A nanobody against a Desulfovibrio TIGR04076 family protein

Target, a TIGR04076 family protein from an unclassified Desulfovibrio: MDKKGCSGAPKRHPLKMTVVKLTRAEEMFPELPEGCIENFEHVCPRFKLGQTFHIDENGNCREDFPCAWAWNDNYAVITTMQAGGHFCQKRAGVQYTCCTDGLRPVVFKVEWFDDTDLPATEAKEGK

Starting nanobody, numbered sequentially along the chain: EVQLVESGGGTVQPGGSLRLSCEVSGTIYRIFVSGWDRQAPGKQRELVATISSSGYLNYADSVKGRFAISRDKDKNTVYLEMNNLKPEDTAVYYCDVIASSRPGRDGYASWGQGTQVTVSS

The two are predicted to dock like this:
């Protein structure tokens, strides 16, 4: 819901979502659990450390996000923060979260993003 | 089955410019992110620049204002314009993509073999 559907609703925050850790399976387990395939990737191959995703005030980002599972895992955090919610144990506008991969989870930092420093878009379709 | 071929590397003097190109081929349904990493001898590989499917750009702080990433979607080619090059930019530059080969598949990272950039007097 990108506009006030209810009277007096606060503005939605754009967010920045940054990959801050790609865990290695060895960090989670000294020995890989039974059932891992022969060519198991010890680090998630779907994200790069430092990769940044911009989620606009309408919640648009899904087409840039390379893993549907991780998107779904984080959707509640994303929508809560966009609506101005915060989590009591951290300062407002910051949350650390992760995907539910039990072998080598990817850790994200999610922040309110004031878009004064919004990255330029591709020149053909830029601002 | 994605293949990446980098070109455009070489040796230049400090202050010089280079343009790297990366042709992406193979079975590609969707590219979520294209980018460039680099690795200098004895250093860890670092992200240099990325361009997302929707066109958002991200740069390492060390190259902001000097490097520009772009792409040609019709040719599946990714470019890195490098200006005002410094000796500390000396590294092997790797093109990478996070792409899927068919609908409904998540992205998977692929890298090229790299192209050498050397900045020396």
């Amino acid at each position: 819901m990108d506009k006030k559907g209810c009277s007096g609703a606060p503005k939605r925050h754009p967010l920045k979502m940054t990959v801050v850790k790609l865990t290695r399976a060895e960090e989670m387990f000294p020995e890989l659990p039974e059932g891992c395939i022969e060519n198991f990737e010890h680090v998630c191959p779907r994200f790069k450390l430092g990769q940044t995703f911009h989620i606009d005030e309408n919640g648009n980002c899904r087409e840039d996000f390379p893993c549907a599972w991780a998107w779904n895992d984080n959707y509640a955090v994303i929508t809560t923060m966009q609506a101005g919610g915060h989590f009591c144990q951290k300062r407002a506008g910051v949350q650390y979260t992760c995907c539910t991969d039990g072998l080598r989870p990817v850790v994200f930092k999610v922040e309110w993003f004031d878009d004064t420093d919004l990255p330029a878009t591709e020149a053909k379709e830029g601002k | 089955e994605v293949q990446l071929v980098e070109s455009g590397g070489g040796t230049v003097q400090p202050g010089g410019s280079l343009r790297l190109s990366c042709e992406v081929s193979g079975t590609i349904y969707r590219i979520f992110v294209s980018g460039w990493d680099r690795q200098a001898p004895g250093k860890q590989r670092e992200l240099v620049a990325t361009i997302s499917s929707s066109g958002y750009l991200n740069y390492a702080d060390s190259v902001k204002g000097r490097f520009a990433i772009s792409r040609d979607k019709d040719k599946n080619t990714v470019y890195l314009e490098m200006n005002n090059l410094k000796p500390e930019d000396t590294a092997v530059y790797y093109c990478d993509v996070i792409a899927s080969s068919r609908p409904g598949r998540d992205g998977y990272a692929s890298w090229g073999q790299g192209t050498q950039v050397t900045v020396s007097s």

All structures and binding outcomes described here are computed predictions, not measurements.

Variant 1. T50R with Y56R is predicted to impair binding severely. In the starting CDR2, Thr50 only grazes the target's Lys48, while Tyr56 rests against the target's His54. The variant cannot be placed reliably, so its contacts are unknown. Added positive charge near Lys48 and the loss of an aromatic partner for His54 are both plausible costs. The starting design remains the current lead.

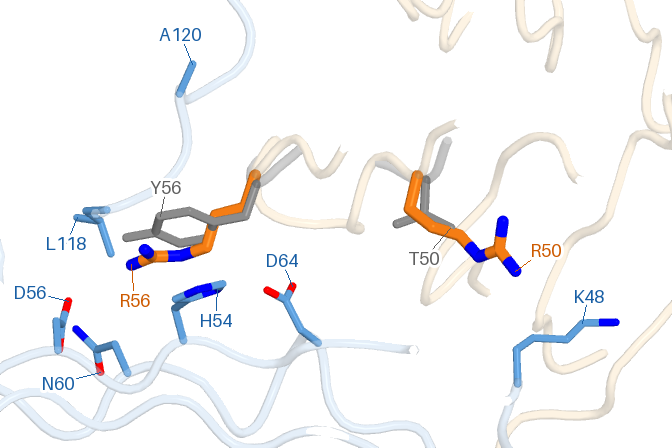
T50R and Y56R near the target's Lys48, His54 and Asp56, with old side chains gray, new ones orange and target residues blue. Here and below, any dashes link polar atoms that lie close in one sampled model; the text counts only contacts that most of the models share.

Variant 2. I51F is computed to be unfavorable. The nanobody's Ile51 makes only marginal contact with the target's Glu122, and the phenylalanine version yields no dependable complex. So faint a contact explains little, although a rigid ring might disturb the packing at the base of CDR2. Ile51 stays.

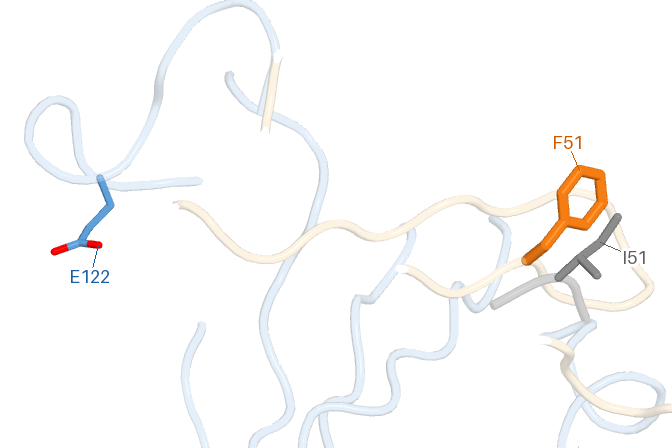
I51F beside the target's Glu122.

Variant 3. G55N and G107R together are predicted to be very damaging. Gly55 in CDR2 has no persistent partner at this stage, but Gly107 in CDR3 hydrogen-bonds through its backbone to the target's Arg46 and to the main chain of Pro66. No reliable model of the variant emerges. Such a close backbone approach may leave no room for a side chain, least of all a positive one beside Arg46, but either substitution could be responsible. Neither is kept.

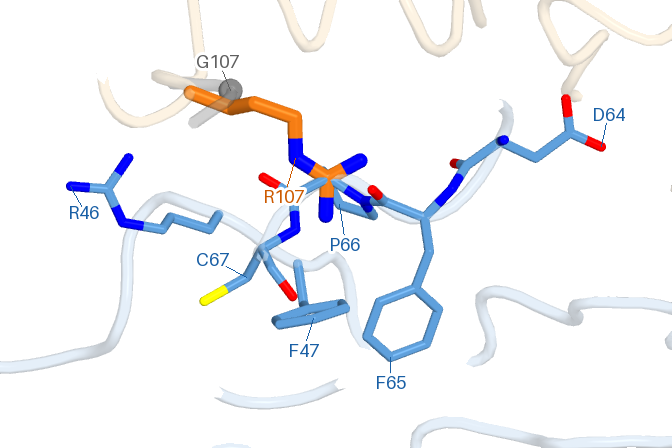
G107R laid onto the earlier design's pose, near the target's Arg46 and Pro66.

Variant 4. L57A is predicted to impair binding. Leu57 in CDR2 lies against Thr121, in the loop near the target's C terminus, and with alanine the binding mode becomes uncertain. A methyl group is probably too short to supply the same nonpolar contact, and the current lead keeps its leucine.

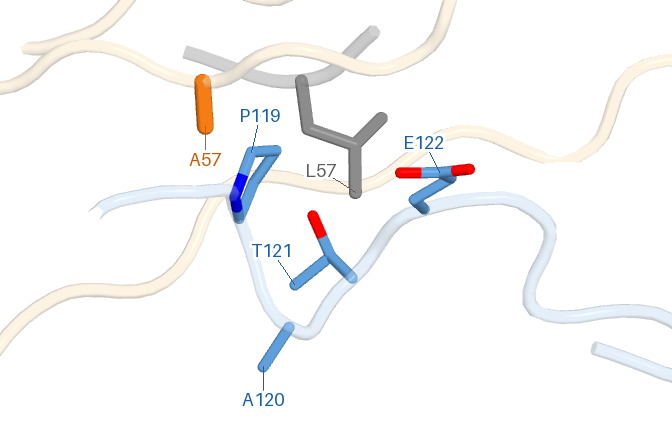
L57A alongside the target's Pro119, Ala120, Thr121 and Glu122.

Variant 5. S53P with L57Y is predicted to be tolerated, with essentially no change in binding. Proline has no amide hydrogen, and the backbone hydrogen bond from the nanobody's Ser53 to the target's Asp64 disappears, as do bonds to Asp64 from the neighboring Ser52 and Ser54. Tyr57 trades the packing on the target's Thr121 for a glancing contact with Glu122. Meanwhile, the nanobody's Val33 settles against the target's Lys48 and Gln51, and its Thr50 against Lys48, which may offset the losses. The current lead is unchanged.

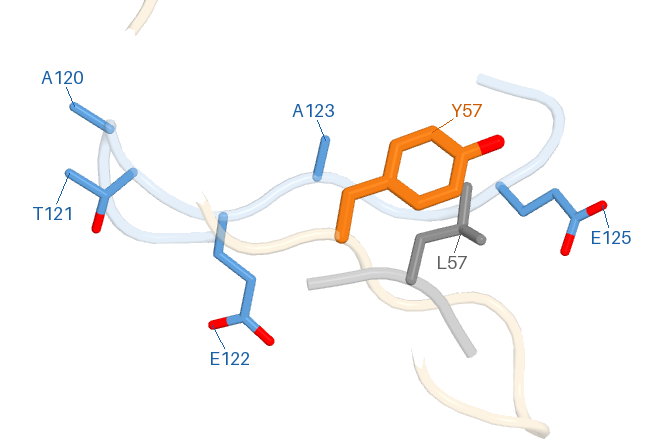
L57Y near the target's Thr121 and Glu122.

Variant 6. G55P is computed to be unfavorable. The nanobody's Gly55 has no stable target contact to lose here, yet the proline variant gives no trustworthy complex. The likelier cause is conformational: glycine permits backbone angles that proline forbids, and the CDR2 turn may need them. Gly55 is retained.

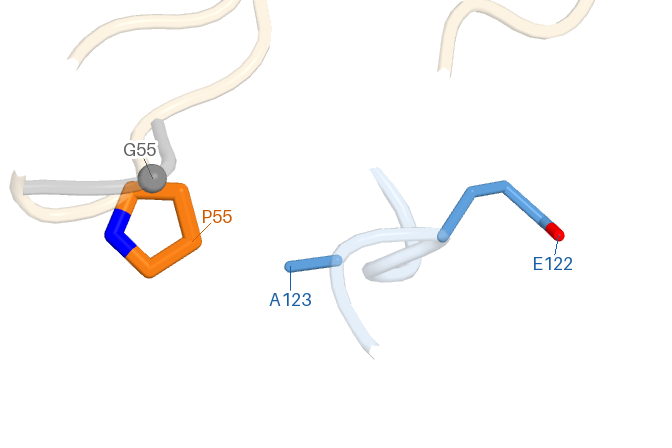
G55P near the target's Glu122 and Ala123.

Variant 7. R30K with N58D is predicted to improve binding. In CDR1, Lys30 does what arginine did, lying along the target's Glu63 and hydrogen-bonding to its backbone. In CDR2, Asn58 simply packed against the target's Thr52, whereas Asp58 hydrogen-bonds to Thr52 and His54 and rests on the histidine. A carboxylate is a good acceptor for these polar strand residues, which suggests a source for the gain, though N58D is not tested alone. Despite the nanobody's Ser54 losing its packing on Glu63, this becomes the current lead.

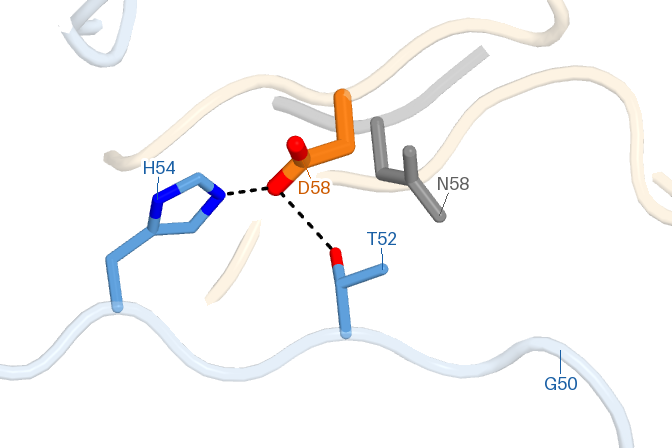
N58D facing the target's Thr52 and His54.

Variant 8. A109I is predicted to be advantageous. Ala109 in CDR3 forms a main-chain hydrogen bond with the target's Pro45. Isoleucine preserves it and adds side-chain packing against Pro45 and the target's Lys48. The proline ring and the aliphatic stem of the lysine offer a nonpolar surface that alanine is apparently too small to cover. The substitution joins the current lead.

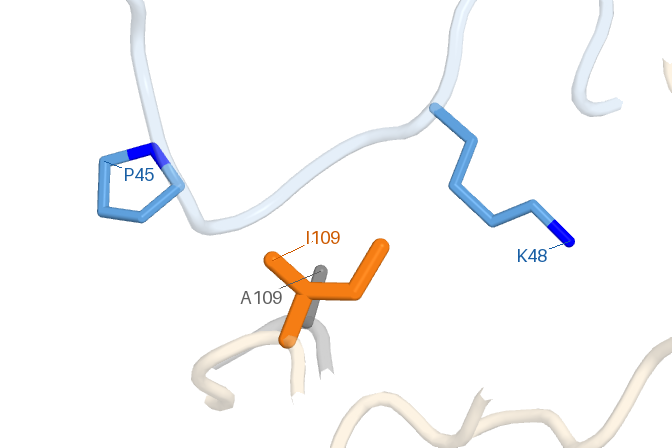
A109I next to the target's Pro45 and Lys48.

Variant 9. S54R is computed to be roughly neutral. The nanobody's Ser54 hydrogen-bonds to the target's Asp64 through both backbone and hydroxyl. Arginine keeps the backbone bond, forms a salt bridge with Asp64, reaches the main chain of the target's His54 and Asn60, and lies along Cys61, Glu63 and Asp64. The nanobody's Asp58 also shifts from Thr52 toward His54. The richer contacts bring no net predicted gain, perhaps because ordering and desolvating a long charged side chain is costly. Serine stays.

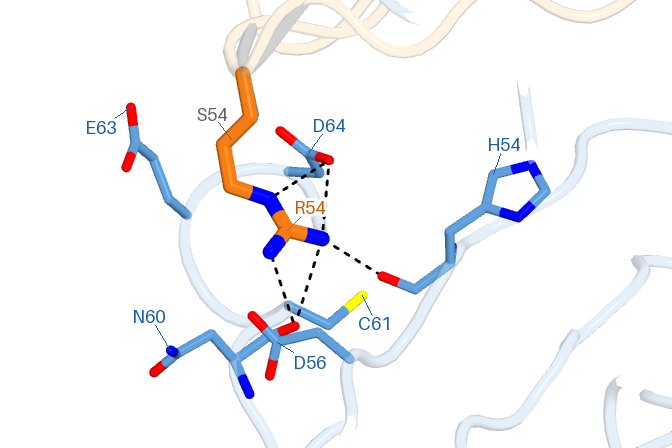
S54R among the target's His54, Asn60, Cys61, Glu63 and Asp64.

Variant 10. K30A combined with D96G is predicted to be highly damaging. In the current lead, Lys30 engages the target's Glu63, and Asp96 in CDR3 packs against the target's Lys48 and forms a salt bridge with it. The variant removes both side chains and has no well-defined binding mode. Leaving Lys48 short of an acidic partner is a plausible cost, but it cannot be separated from the loss of Lys30. Both substitutions are discarded.

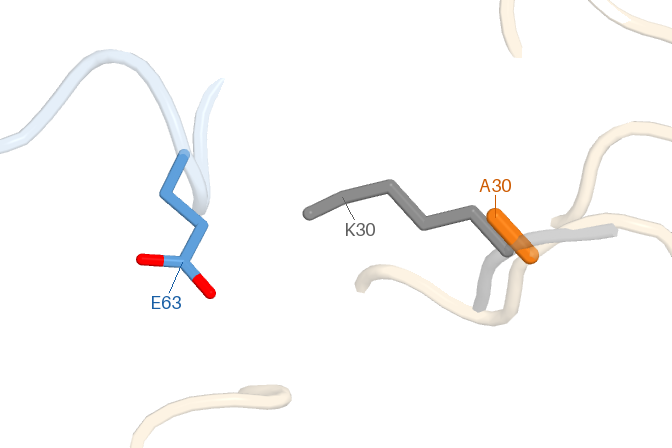
K30A laid onto the earlier design's pose, beside the target's Glu63.

Variant 11. F32M with G55N is computed to be strongly unfavorable. Phe32 in CDR1 covers the target's Asp64, Phe65 and Pro66, and methionine loses the aromatic contact with Phe65. In the current lead, Gly55 now makes a main-chain hydrogen bond with the target's Glu122, whereas Asn55 merely rests against that residue. The nanobody's Ile51 and Leu57 also lose contacts with the Ala120 to Glu122 stretch, suggesting that CDR2 loosens its hold there. A new salt bridge from Lys30 to the target's Glu63 and a hydrogen bond from Ser53 to Asp64 do not compensate, and the pair is dropped.

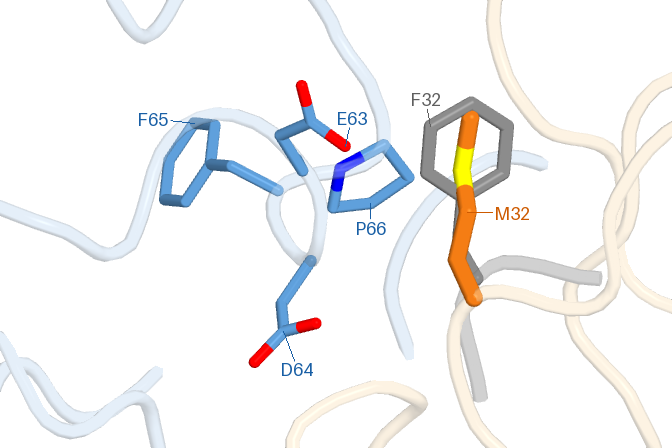
F32M against the target's Asp64, Phe65 and Pro66.

Variant 12. S54G with Y108Q is predicted to impair binding. Gly54 retains the backbone bond to the target's Asp64 but has no hydroxyl to offer it. In CDR3, Gln108 hydrogen-bonds to the target's Glu41 as tyrosine did, but no longer packs on Pro45. The nanobody's Lys30 also loses its packing on Glu63, while its Asp58 gains a bond to the target's His54. Each substitution preserves only part of the original role, so both may contribute. The current lead stands.

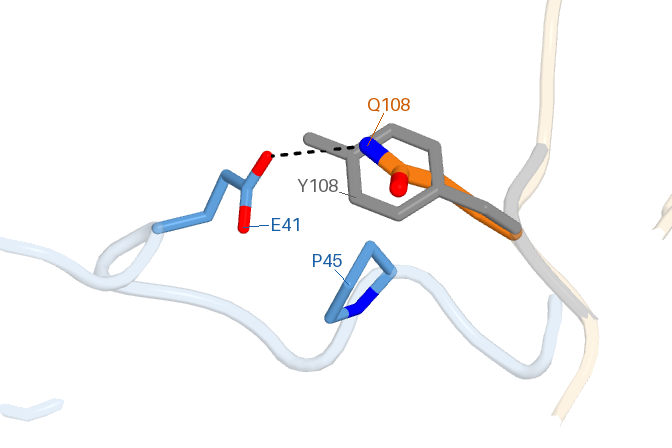
Y108Q near the target's Glu41 and Pro45.

Variant 13. G55H with G107V is predicted to impair binding greatly. Both nanobody glycines bind through their backbones, Gly55 to the target's Glu122 and Gly107 to Arg46 and Pro66, and the variant cannot be positioned with confidence. As in variant 3, added side chains may crowd these close approaches or strain the loops. Gly107 is never changed on its own, however, so its share of the damage is uncertain. Both glycines stay.

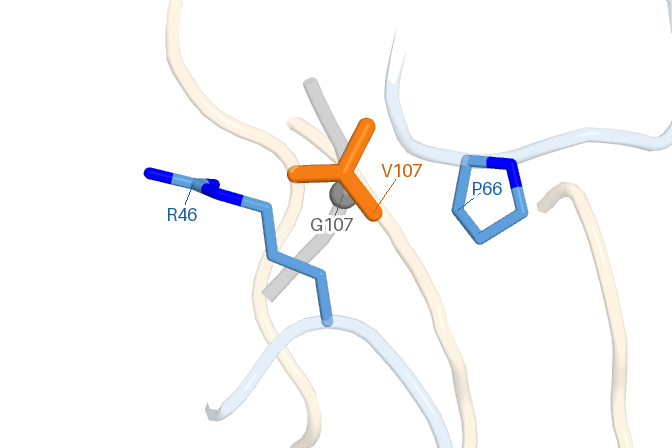
G107V laid onto the earlier design's pose, by the target's Arg46 and Pro66.

Variant 14. F32W with S54G is computed to be very unfavorable. Trp32 still covers the target's Phe65 and Pro66 but touches Glu63 in place of Asp64. Gly54 again lacks the hydroxyl bond to Asp64, and the nanobody's Lys30 again loses its packing on Glu63. The larger indole may fit less well, though these modest contact changes hardly explain so large a drop. Neither substitution is carried forward.

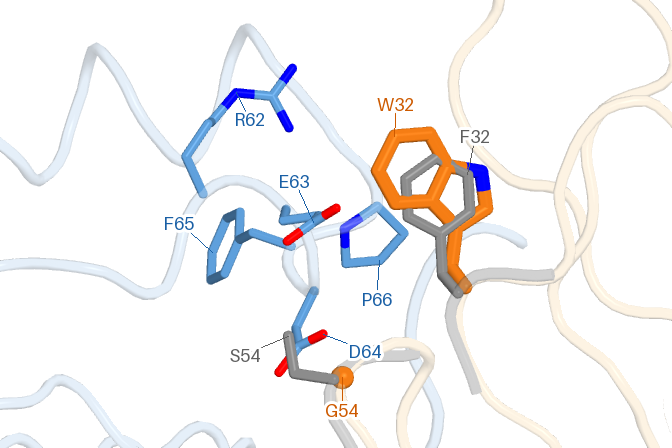
F32W and S54G along the target's Arg62 to Pro66.

Variant 15. I98Y with I109W is predicted to be severely damaging. In CDR3 of the current lead, Ile98 nestles against the target's Arg46, Phe47 and Pro66, and Ile109 against Pro45 and Lys48. With aromatics at both positions, no credible complex is obtained. They probably overfill the space along this target loop, so the benefit of enlarging Ala109 need not extend to still bigger residues. The isoleucines remain.

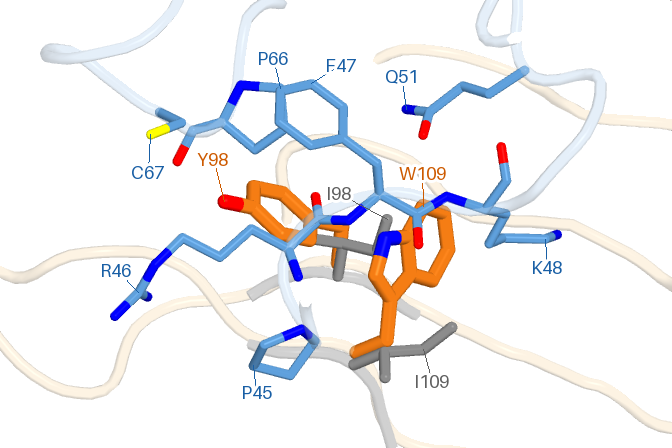
I98Y and I109W laid onto the earlier design's pose, near the target's Pro45, Arg46, Phe47, Lys48 and Pro66.

Variant 16. K30L with F32H is predicted to impair binding. Leu30 still lies against the target's Glu63, but its side chain cannot donate lysine's hydrogen bond to that backbone. His32 supplies such a bond and keeps contact with Asp64 and Pro66, yet loses Phe65, as methionine did. The nanobody's Ser53 gains packing on Glu63, and its Asp58 a bond to the target's His54. These gains seemingly fall short of replacing a positive charge beside an acidic stretch and a phenyl ring against Phe65. The current lead is kept.

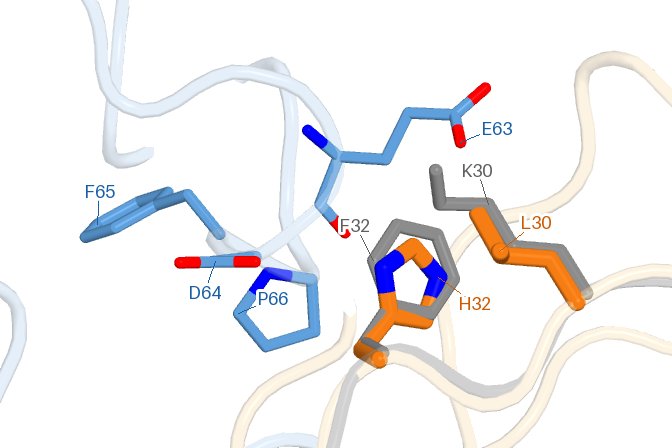
K30L and F32H beside the target's Glu63, Asp64, Phe65 and Pro66.

Variant 17. V33T with Y108R is computed to be favorable. Val33 in CDR1 only brushes the target's Gln51, whereas the similarly shaped threonine hydrogen-bonds to it. Arg108 turns tyrosine's hydrogen bond with the target's Glu41 into a salt bridge and, unlike glutamine, keeps the packing on Pro45. Elsewhere, the framework's Leu47 meets Gln51, Asp58 shifts from the target's Thr52 to His54, and Ile98 loses contact with the target's Arg46 and Phe47. Both substitutions suit their partners chemically, so neither can take sole credit. The pair enters the current lead.

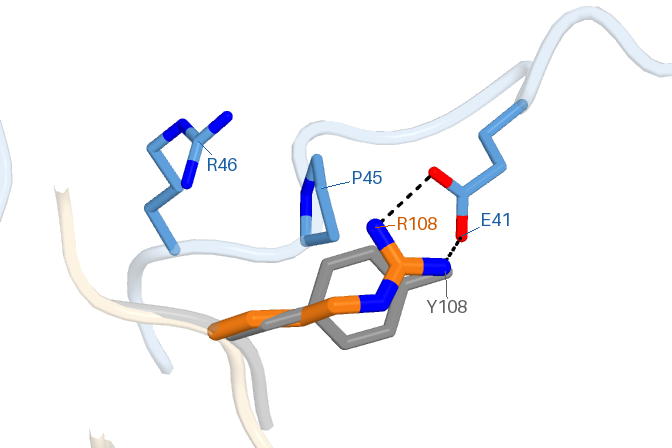
Y108R near the target's Glu41, Pro45 and Arg46.

The best design overall carries R30K, V33T, N58D, Y108R and A109I. It is predicted to bind far better than the starting nanobody, with a confidently modelled interface.

Final nanobody: EVQLVESGGGTVQPGGSLRLSCEVSGTIYKIFTSGWDRQAPGKQRELVATISSSGYLDYADSVKGRFAISRDKDKNTVYLEMNNLKPEDTAVYYCDVIASSRPGRDGRISWGQGTQVTVSS

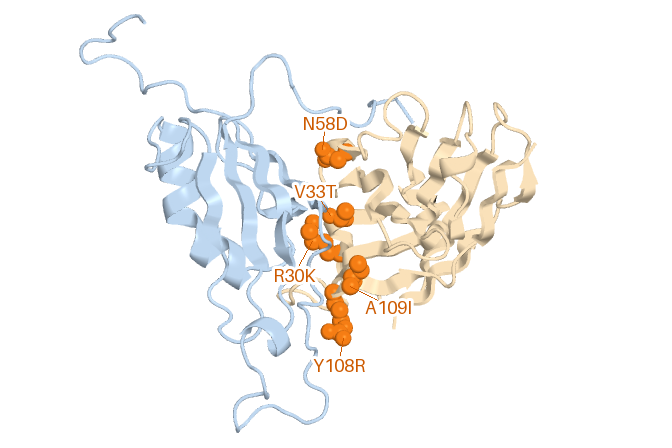
The whole final complex, with the target pale blue, the nanobody pale orange and the side chains that differ from the start as orange spheres.

The predictions favor a binder that matches the target's charges and covers its small nonpolar patches without crowding them. Around the target's Glu41 to Lys48, that means Arg108 for Glu41, the acidic Asp37 and Asp96 for Lys48, and a medium-sized aliphatic residue, Ile109, over Pro45 and Lys48. The nanobody's Asp106 and Gly107 lie close against Arg46 and Pro66, with Ile98 also on Pro66.

Along the target's Glu63 to Pro66, the models favor a basic residue at nanobody position 30, phenylalanine at 32, and serines at 52 to 54 as donors to Asp64, although this serine network tolerates some change. The target's Gln51, Thr52 and His54 suit the short polar Thr33 and Asp58, with Tyr56 against the histidine. Its Ala120 to Glu122 loop is held by the backbones of Gly55 and Leu57, the packing of Ile51 and Leu57, and a salt bridge from the framework's Arg71.

The predictions argue against phenylalanine at nanobody position 51, proline at 55 and alanine at 57. With less certainty, because the substitutions came in pairs, they also discourage other replacements of Gly55, Gly107 or Phe32, removing the side chains at 30, 54 or 96, arginines at 50 and 56, and large aromatics at 98 and 109.